Designing a nanobody against a CHAP domain from Spirosoma telluris

The target is a CHAP domain-containing protein from Spirosoma telluris, or possibly just one domain of it. The binder is a 121-residue nanobody, numbered sequentially rather than by an antibody scheme.

Target sequence: MASWAVGTAVIKINGSISKKQYGEGACASHVHAALHAAGIHIIPPASQDAKDYGPSLLMAGFQDKGPLKEGSWVAGDVVVFPKVSGHPHGHVAIYDGVHWVSDFVQPTILANRHDYKGSSYIVYRKD

Starting nanobody: QVQLVETGGGSVQAGDSLTLSCAASERLSGVIFLGWYRQVPGKEREPVAALFMSSGSPNYADSVEGRFTISRDNAKNTMYLRMSSLKPEDTAVYYCAAYVRLPSGREVYYWGQGTQVTVSS

Folding the sequences together gives this model.
């Protein structure tokens, strides 16, 4: 029930933002803005690092769904990646039903296919 | 310079109540939320409670839900954390924070210096 409502708002916001070129590694700011526009108020981690967003999402009522594969994602899902070599802050993105969107519209769930290949991730969903 | 100053910390017994205050030295613009964090030595700061300016709605960590209440004084740049039914696990340094969107579009935290809360069994 709550998941579809979040997904509806996220589709609208991501569609609006996806026509802009973000380029500054501001993935967490986009996800925060999209959720906020959907009426989901999250408290960013003190570090402001994407890798640390799990607890913030749990506090906002999201549930850890583990490393869900393509086909199981729904609009409003949030993915969190740990730090990897070259990306000490990790990564976070939100699914709009078609694409994962961070500070840019991602071709896949991986923000950088080479750097994040084989990386663990967790998908969070607010039901 | 804007400063956030926490007061109200101290030592209490399990089951007691305390109220923390956070006063801002001047009115902040662009505030997304005001909040409280806490930190136990050797661990990262964790969020405890937040009050969002857009909705006036509070959010709480599961560990404090039903025991802590965040509020603010409408006429002042002061917010509060009323903590009841305190447990030894609530022992930490408590920080107030303001999460602000700057004119540049960047979002940043302003932090207080922290106040110690110690809960003895």
């Amino acid at each position: 029930m709550a998941s579809w409502a979040v997904g509806t708002a996220v589709i609208k916001i991501n569609g609006s933002i996806s026509k802009k070129q973000y380029g500054e590694g501001a993935c967490a700011s986009h996800v925060h803005a999209a959720l906020h526009a959907a009426g989901i108020h999250i408290i960013p981690p003190a570090s402001q690092d994407a890798k640390d967003y799990g607890p913030s999402l749990l506090m906002a009522g999201f549930q850890d769904k583990g490393p869900l594969k393509e086909g199981s994602w729904v609009a409003g899902d949030v993915v969190v990646f740990p730090k990897v070599s070259g990306h000490p802050h990790g990564h976070v993105a939100i699914y709009d039903g078609v694409h994962w969107v961070s500070d840019f519209v991602q071709p896949t769930i991986l923000a950088n296919r080479h750097d994040y290949k084989g990386s663990s991730y967790i998908v969070y969903r607010k039901d | 310079q804007v400063q956030l100053v926490e007061t109200g910390g101290g030592s209490v017994q399990a089951g007691d109540s305390l109220t923390l205050s956070c006063a801002a030295s001047e009115r902040l613009s662009g505030v997304i939320f005001l909040g409280w964090y806490r930190q136990v030595p050797g661990k990262e700061r964790e969020p405890v409670a937040a009050l969002f300016m857009s909705s006036g709605s509070p959010n709480y960590a599961d560990s404090v839900e039903g025991r802590f209440t965040i509020s603010r004084d409408n006429a002042k740049n002061t917010m509060y954390l009323r903590m009841s039914s305190l447990k030894p696990e609530d022992t930490a340094v408590y920080y107030c924070a303001a999460y602000v969107r700057l004119p540049s579009g960047r979002e940043v935290y302003y932090w207080g210096q922290g106040t110690q809360v110690t809960v003895s069994s």

The site on the target combines helical residues (Gly25, Ala26, Ser29, His32, Ala33, His36, Tyr53 and Met59) with a loop running from His41 to Gln48. All structures and binding outcomes here are computer predictions, not measurements.

Each candidate makes one substitution in the reference, meaning the best design so far. The first reference is the starting nanobody, which has no reliably predicted position on the target.

1. F33D swaps an aromatic ring in the binder's CDR1 for a short acid, with no dependable contacts known for Phe33. Is the predicted effect on affinity enhancing, neutral or detrimental? Result: detrimental, in the model, so the reference stays. Neither design docks convincingly, which leaves the comparison uncertain and without a structural explanation.

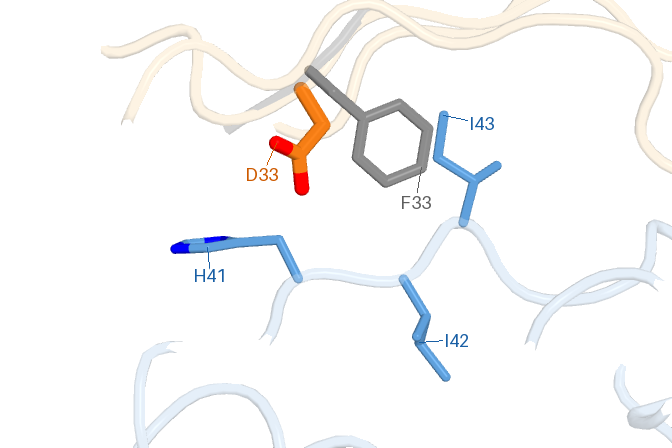
F33D in an overlay of the two designs, with the old side chain gray, the new one orange, and target residues His41, Ile42 and Ile43 blue. Only one of the repeated predictions is pictured each time, with dashes for its possible hydrogen bonds; the text follows the consensus of the predictions, so the two can differ.

2. F52Q puts a polar amide in the binder's CDR2, where the partners of Phe52 are equally unknown. Would this candidate be predicted to bind more weakly than the reference, or more strongly? Result: more weakly, most likely, and it is set aside. The placement is still unreliable, so contacts cannot tell us why.

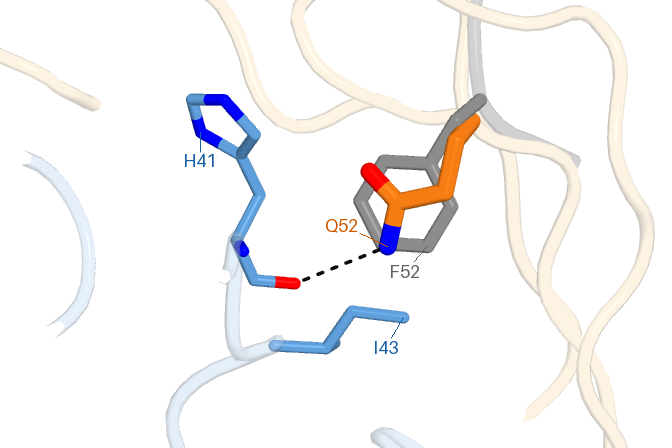
An overlay of the designs at F52Q, near target His41 and Ile43.

3. F52D replaces the same ring, still with no assignable contacts, with a negative charge. What does it do to the modelled interaction? Result: it is predicted to loosen it, and Phe52 stays. Two polar replacements suggest a preference for a hydrophobic side chain, though the evidence is thin without a trustworthy pose.

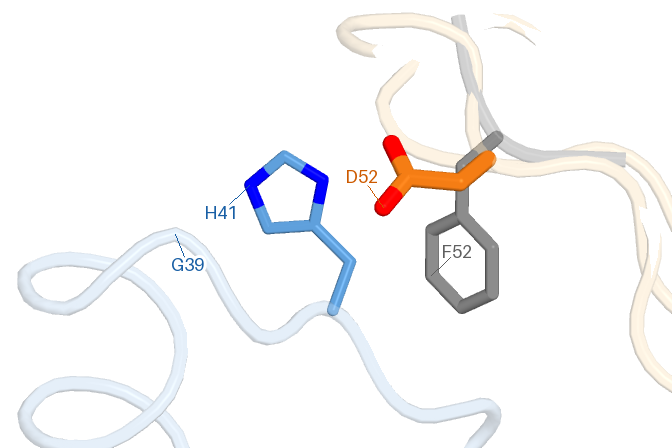
An overlay of the designs at F52D, near target Gly39 and His41.

4. A50V adds two methyl groups to the binder's Ala50 in CDR2, whose partners are also undefined. Is this candidate expected to keep, gain or lose binding? Result: it is expected to gain binding and becomes the reference. A credible pose now appears, with Val50 resting against target Ile43. The larger, branched side chain probably supplies hydrophobic contact that alanine is too short to make.

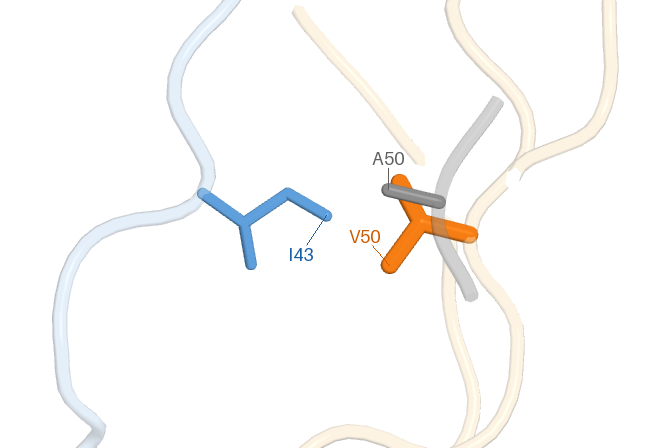
A50V beside target Ile43.

5. E107K reverses a charge in CDR3. The binder's Glu107 hydrogen-bonds to target His32 and, through a backbone bond, to target Gln48. Does the substitution disrupt the predicted association? Result: yes, severely in the model, and it is dropped. The nanobody no longer settles into a reliable position. A carboxylate can accept a hydrogen bond from histidine, and lysine's positively charged tip probably cannot fill that role.

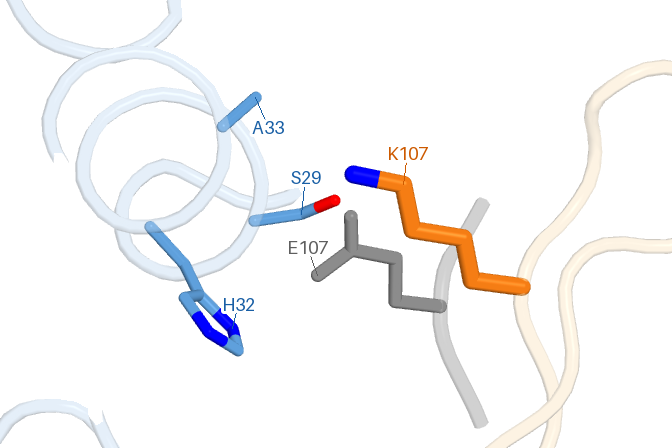
An overlay of the designs at E107K, near target Ser29, His32 and Ala33.

6. F33W enlarges the binder's Phe33, which now lies against target Ile43 and Pro44. How does its predicted effect on affinity classify: enhancing, neutral or detrimental? Result: strongly detrimental, by prediction, so Phe33 is kept. The pose becomes uncertain. With aspartate also faring poorly, this spot seems to suit a nonpolar ring of phenylalanine's size, and tryptophan may be too bulky.

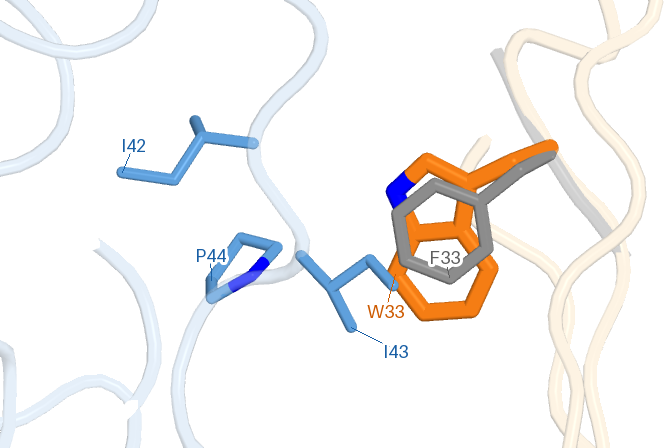
An overlay of the designs at F33W, near target Ile42, Ile43 and Pro44.

7. S55G removes the side chain of the binder's Ser55, a CDR2 residue with no persistent target contact. Would the modelled binding be weaker or stronger? Result: probably neither; it is predicted to be roughly equal, and the reference is unchanged. Gly55 makes no lasting contact either, suggesting that the serine hydroxyl contributes little.

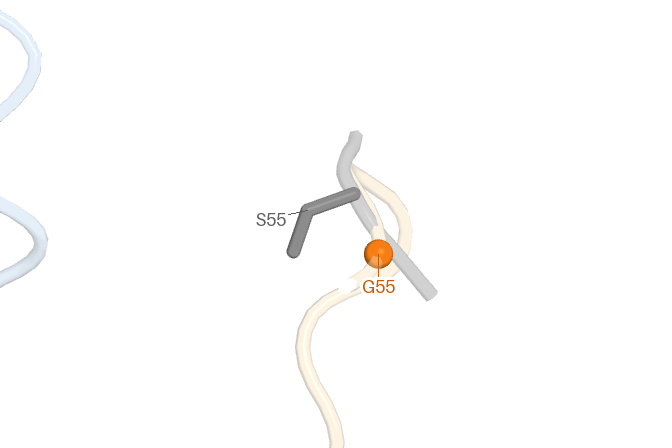
A close-up of S55G, with no target residue near enough to be drawn.

8. Y109R puts a long, positive side chain in CDR3. The binder's Tyr109 sits against target Pro44 and Gln48 and hydrogen-bonds to the Pro44 backbone. What happens to the predicted interaction? Result: it loosens greatly in the model, so the candidate is discarded. No dependable pose remains. A charged group is probably a poor fit against proline's nonpolar ring.

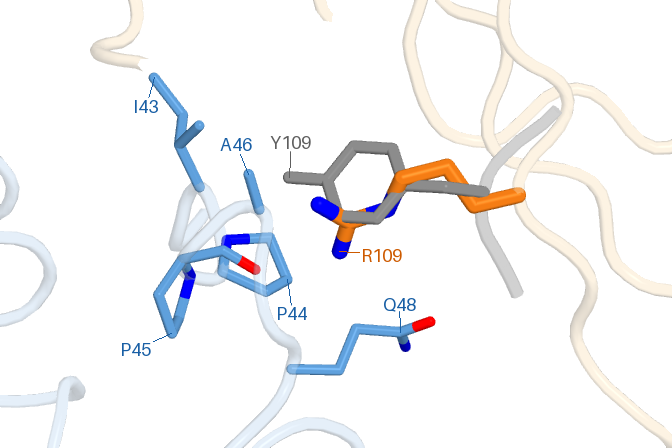
An overlay of the designs at Y109R, along the target loop from Ile43 to Gln48.

9. Y109W offers a larger aromatic in place of the same tyrosine, with its contacts to target Pro44 and Gln48. Should we expect binding to be kept, gained or lost? Result: a large loss is predicted, and Tyr109 stays. Again the binder cannot be placed with confidence. Aromatic character is evidently not enough, perhaps because the double ring crowds the loop.

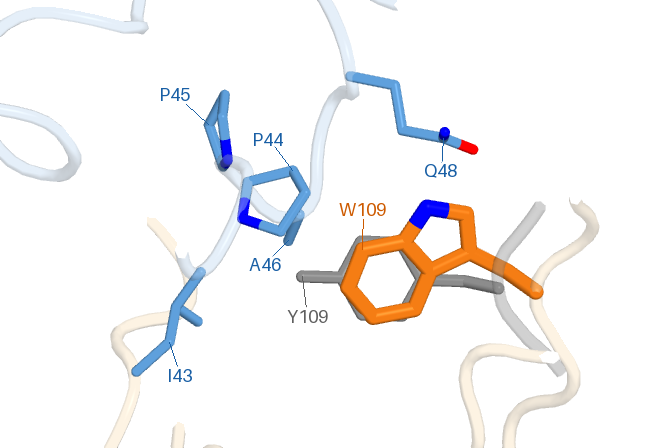
An overlay of the designs at Y109W, near target Pro44, Ala46 and Gln48.

10. Y109L gives up both the ring that meets target Pro44 and Gln48 and the tyrosine hydroxyl. Does this disrupt the modelled association? Result: no, predicted association is essentially unaffected, and the reference keeps Tyr109. Leu109 nestles against target Pro44, Ala46 and Gln48, with a backbone hydrogen bond to Gln48. The binder's Tyr37 also gains a hydrogen bond to the Pro44 backbone, possibly making up for the lost one. Taken together, the variants suggest that position 109 needs an uncharged, largely hydrophobic side chain smaller than tryptophan.

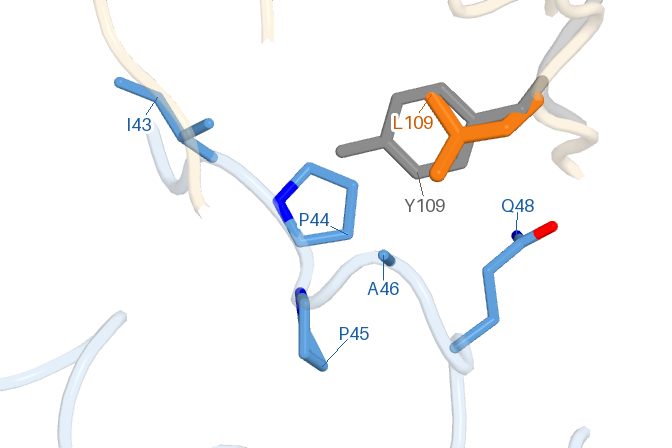
Y109L beside target Pro44, Ala46 and Gln48.

11. F52T shrinks the binder's Phe52, which in this reference leans on target His41 and Ile43. Is that predicted to be enhancing, neutral or detrimental for affinity? Result: highly detrimental, as computed, so it is not kept. The docking becomes unreliable. Threonine, glutamine and aspartate all lack a broad nonpolar face, which is probably what this part of the target loop favors.

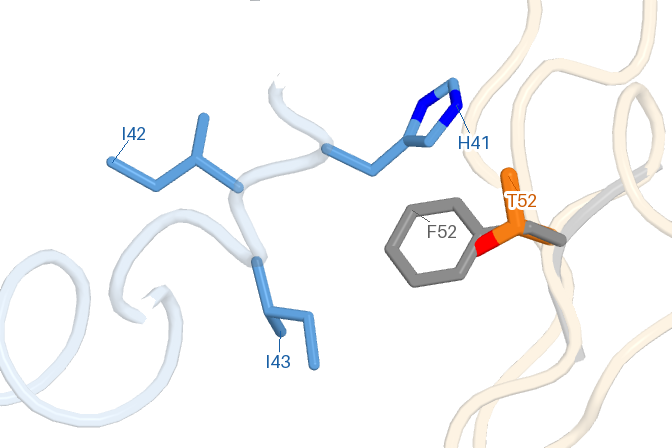
An overlay of the designs at F52T, near target His41, Ile42 and Ile43.

12. N59W replaces a small amide in CDR2 with a large ring system. The binder's Asn59 touches target Ile43. Would predicted binding be weaker than the reference's, or stronger? Result: stronger, most likely, making this the new reference. Trp59 keeps the Ile43 contact and also reaches the target's Met59, plausibly burying more hydrophobic surface. Elsewhere, binder Ile32 meets target His32, and binder Glu107 gains packing and a backbone hydrogen bond with target Ser29. Binder Glu44 also ceases to sit near the like-charged target Asp52.

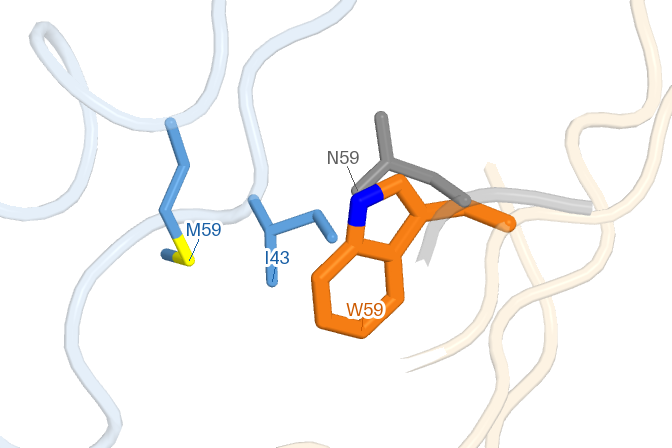
N59W beside target Ile43 and Met59.

13. R106P introduces a rigid residue into CDR3, where the binder's Arg106 only grazes target Ala26 and Ser29. What does it do to the computed interaction? Result: it is predicted to loosen it, so Arg106 remains. Pro106 has no consistent contact, binder Glu107 loses its hold on target Ser29, and binder Ile32 leaves target His32. Proline may constrain the loop in a way that misplaces its neighbor.

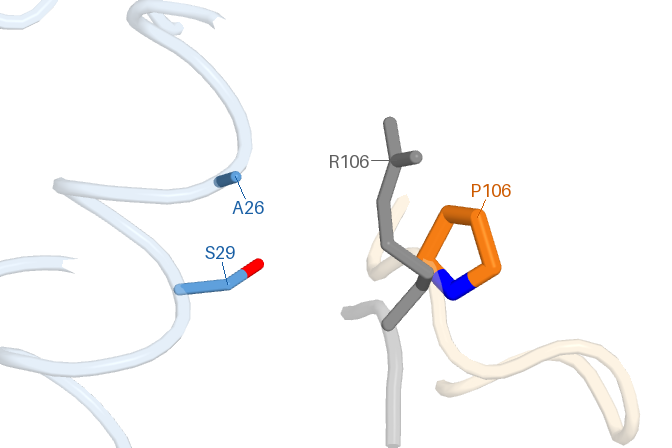
R106P beside target Ala26 and Ser29.

14. R101T shortens another CDR3 arginine, one that just brushes target Ala33. Is the candidate expected to keep, gain or lose binding? Result: it is expected to lose binding and is set aside. Thr101 has no stable target contact, and the interface rearranges. Binder Arg45 meets target Ala46, and binder Tyr99 hydrogen-bonds to target His32. However, binder Ile32 loses its packing with target His32, as does binder Glu107 with target Ser29, and binder Tyr109 loses a backbone bond to target Gln48. Binder Glu44 again approaches target Asp52. Arg101 may therefore help position the loop.

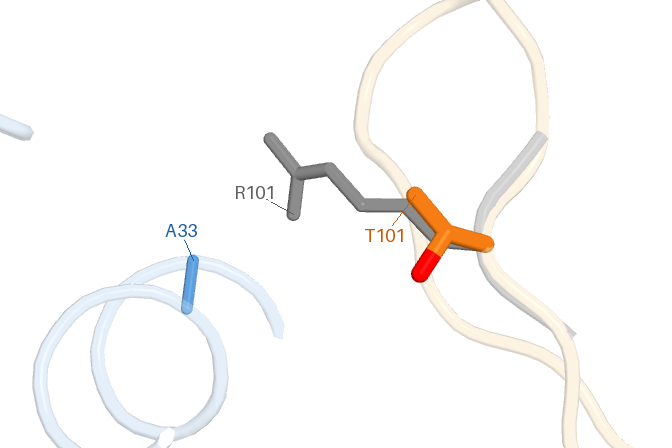
R101T beside target Ala33.

15. E107K returns, now in the Trp59 background. Here the binder's Glu107 presses against target Ser29 and His32, hydrogen-bonds to His32, and has backbone bonds with target Ser29 and Gln48. Is the predicted association disrupted? Result: yes, heavily in the model, and Glu107 stays. A pose survives this time, but Lys107 retains only the backbone bond to Gln48. Large predicted losses in two backgrounds support the idea that the acid suits His32.

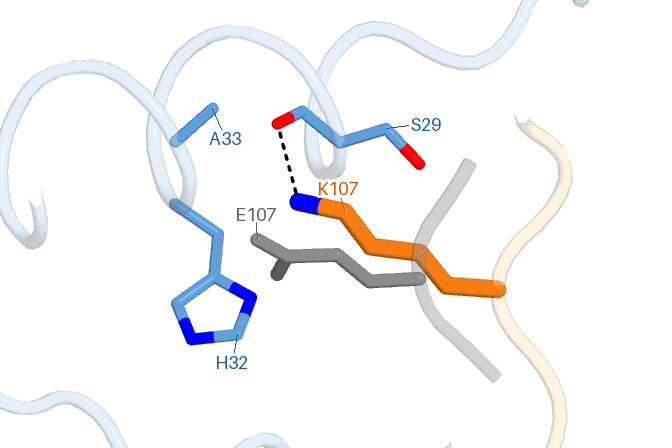
E107K beside target Ser29, His32 and Ala33.

16. Y99P removes a CDR3 aromatic, the binder's Tyr99, that lies against target His32 and Pro44. Does the model class this as enhancing, neutral or detrimental for affinity? Result: markedly detrimental in the prediction, so the reference holds. No convincing pose is found. Losing a ring that bridges the target's helix and loop could be responsible, as could proline's effect on the backbone.

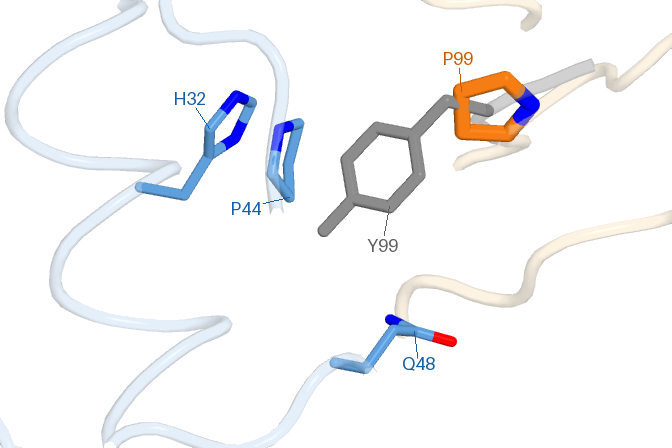
An overlay of the designs at Y99P, near target His32, Pro44 and Gln48.

17. W59I puts a smaller hydrophobic residue where the binder's Trp59 spans target Ile43 and Met59. Would the candidate be predicted to bind more weakly or more strongly? Result: more weakly, most likely, and Trp59 is retained. Ile59 only skims target Ile43 and misses target Met59, while binder Ile32 loses contact with target His32. Since asparagine also falls short of tryptophan, reach and surface area appear to matter more than hydrophobicity alone.

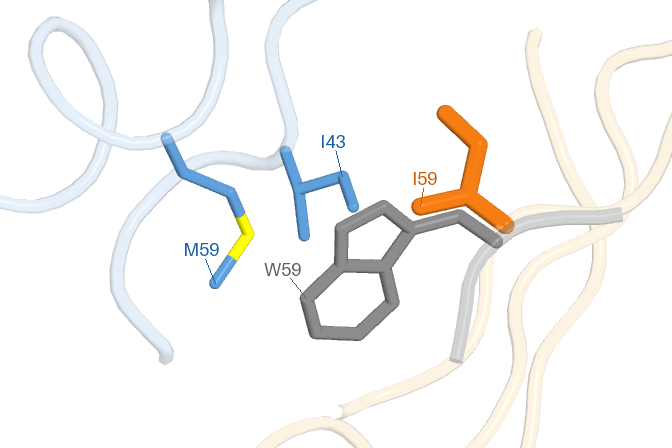
W59I beside target Ile43 and Met59.

18. S55A removes the hydroxyl from the binder's Ser55, which in this reference lightly touches target His41. What does it do to the modelled interaction? Result: it is predicted to tighten it, and the substitution is carried forward. Ala55 touches His41 just as lightly, but binder Phe52 adds a contact with target Ile42. Glycine made no difference in an earlier background, so the methyl group may help settle CDR2, although the contacts at position 55 do not explain the gain.

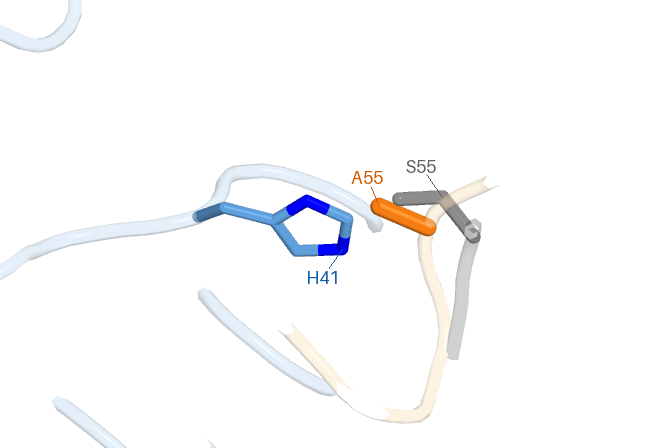
S55A beside target His41.

The best design overall carries A50V, S55A and N59W. Its predicted binding is far better than that of the starting nanobody, though the modelled interface is only moderately confident.

Final nanobody: QVQLVETGGGSVQAGDSLTLSCAASERLSGVIFLGWYRQVPGKEREPVAVLFMSAGSPWYADSVEGRFTISRDNAKNTMYLRMSSLKPEDTAVYYCAAYVRLPSGREVYYWGQGTQVTVSS

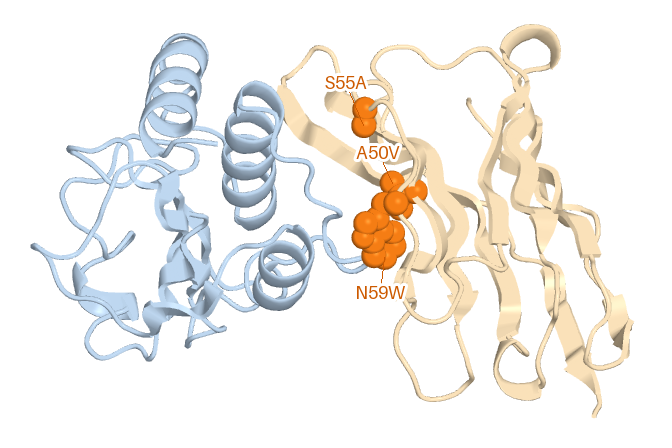
The final complex, with the target pale blue, the binder pale orange, and side chains that differ from the start shown as orange spheres.

What does this target want from a binder? The predictions favor hydrophobic cover around target Ile43, provided by the binder's Phe33, Pro47, Val50, Phe52 and Trp59. Size matters: phenylalanine is preferred at 33 and 52, valine over alanine at 50, and tryptophan at 59, where it reaches target Met59. Nearby, binder Ser54 hydrogen-bonds to target His41, and alanine is favored at 55.

On the helical side, the predictions favor glutamate at binder position 107 to pair with target His32, which binder Ile32 and Tyr99 also contact. Further along the target loop, tyrosine or leucine at binder position 109 fits against Pro44 and Gln48, and binder Trp111 meets target Ala46.

In the binder, the predictions argue against polar replacements at 33 and 52, tryptophan at 33 or 109, a positive charge at 107 or 109, and proline at 99 or 106. They also favor keeping Arg101 and Arg106, whose modest contacts may understate their role in shaping CDR3.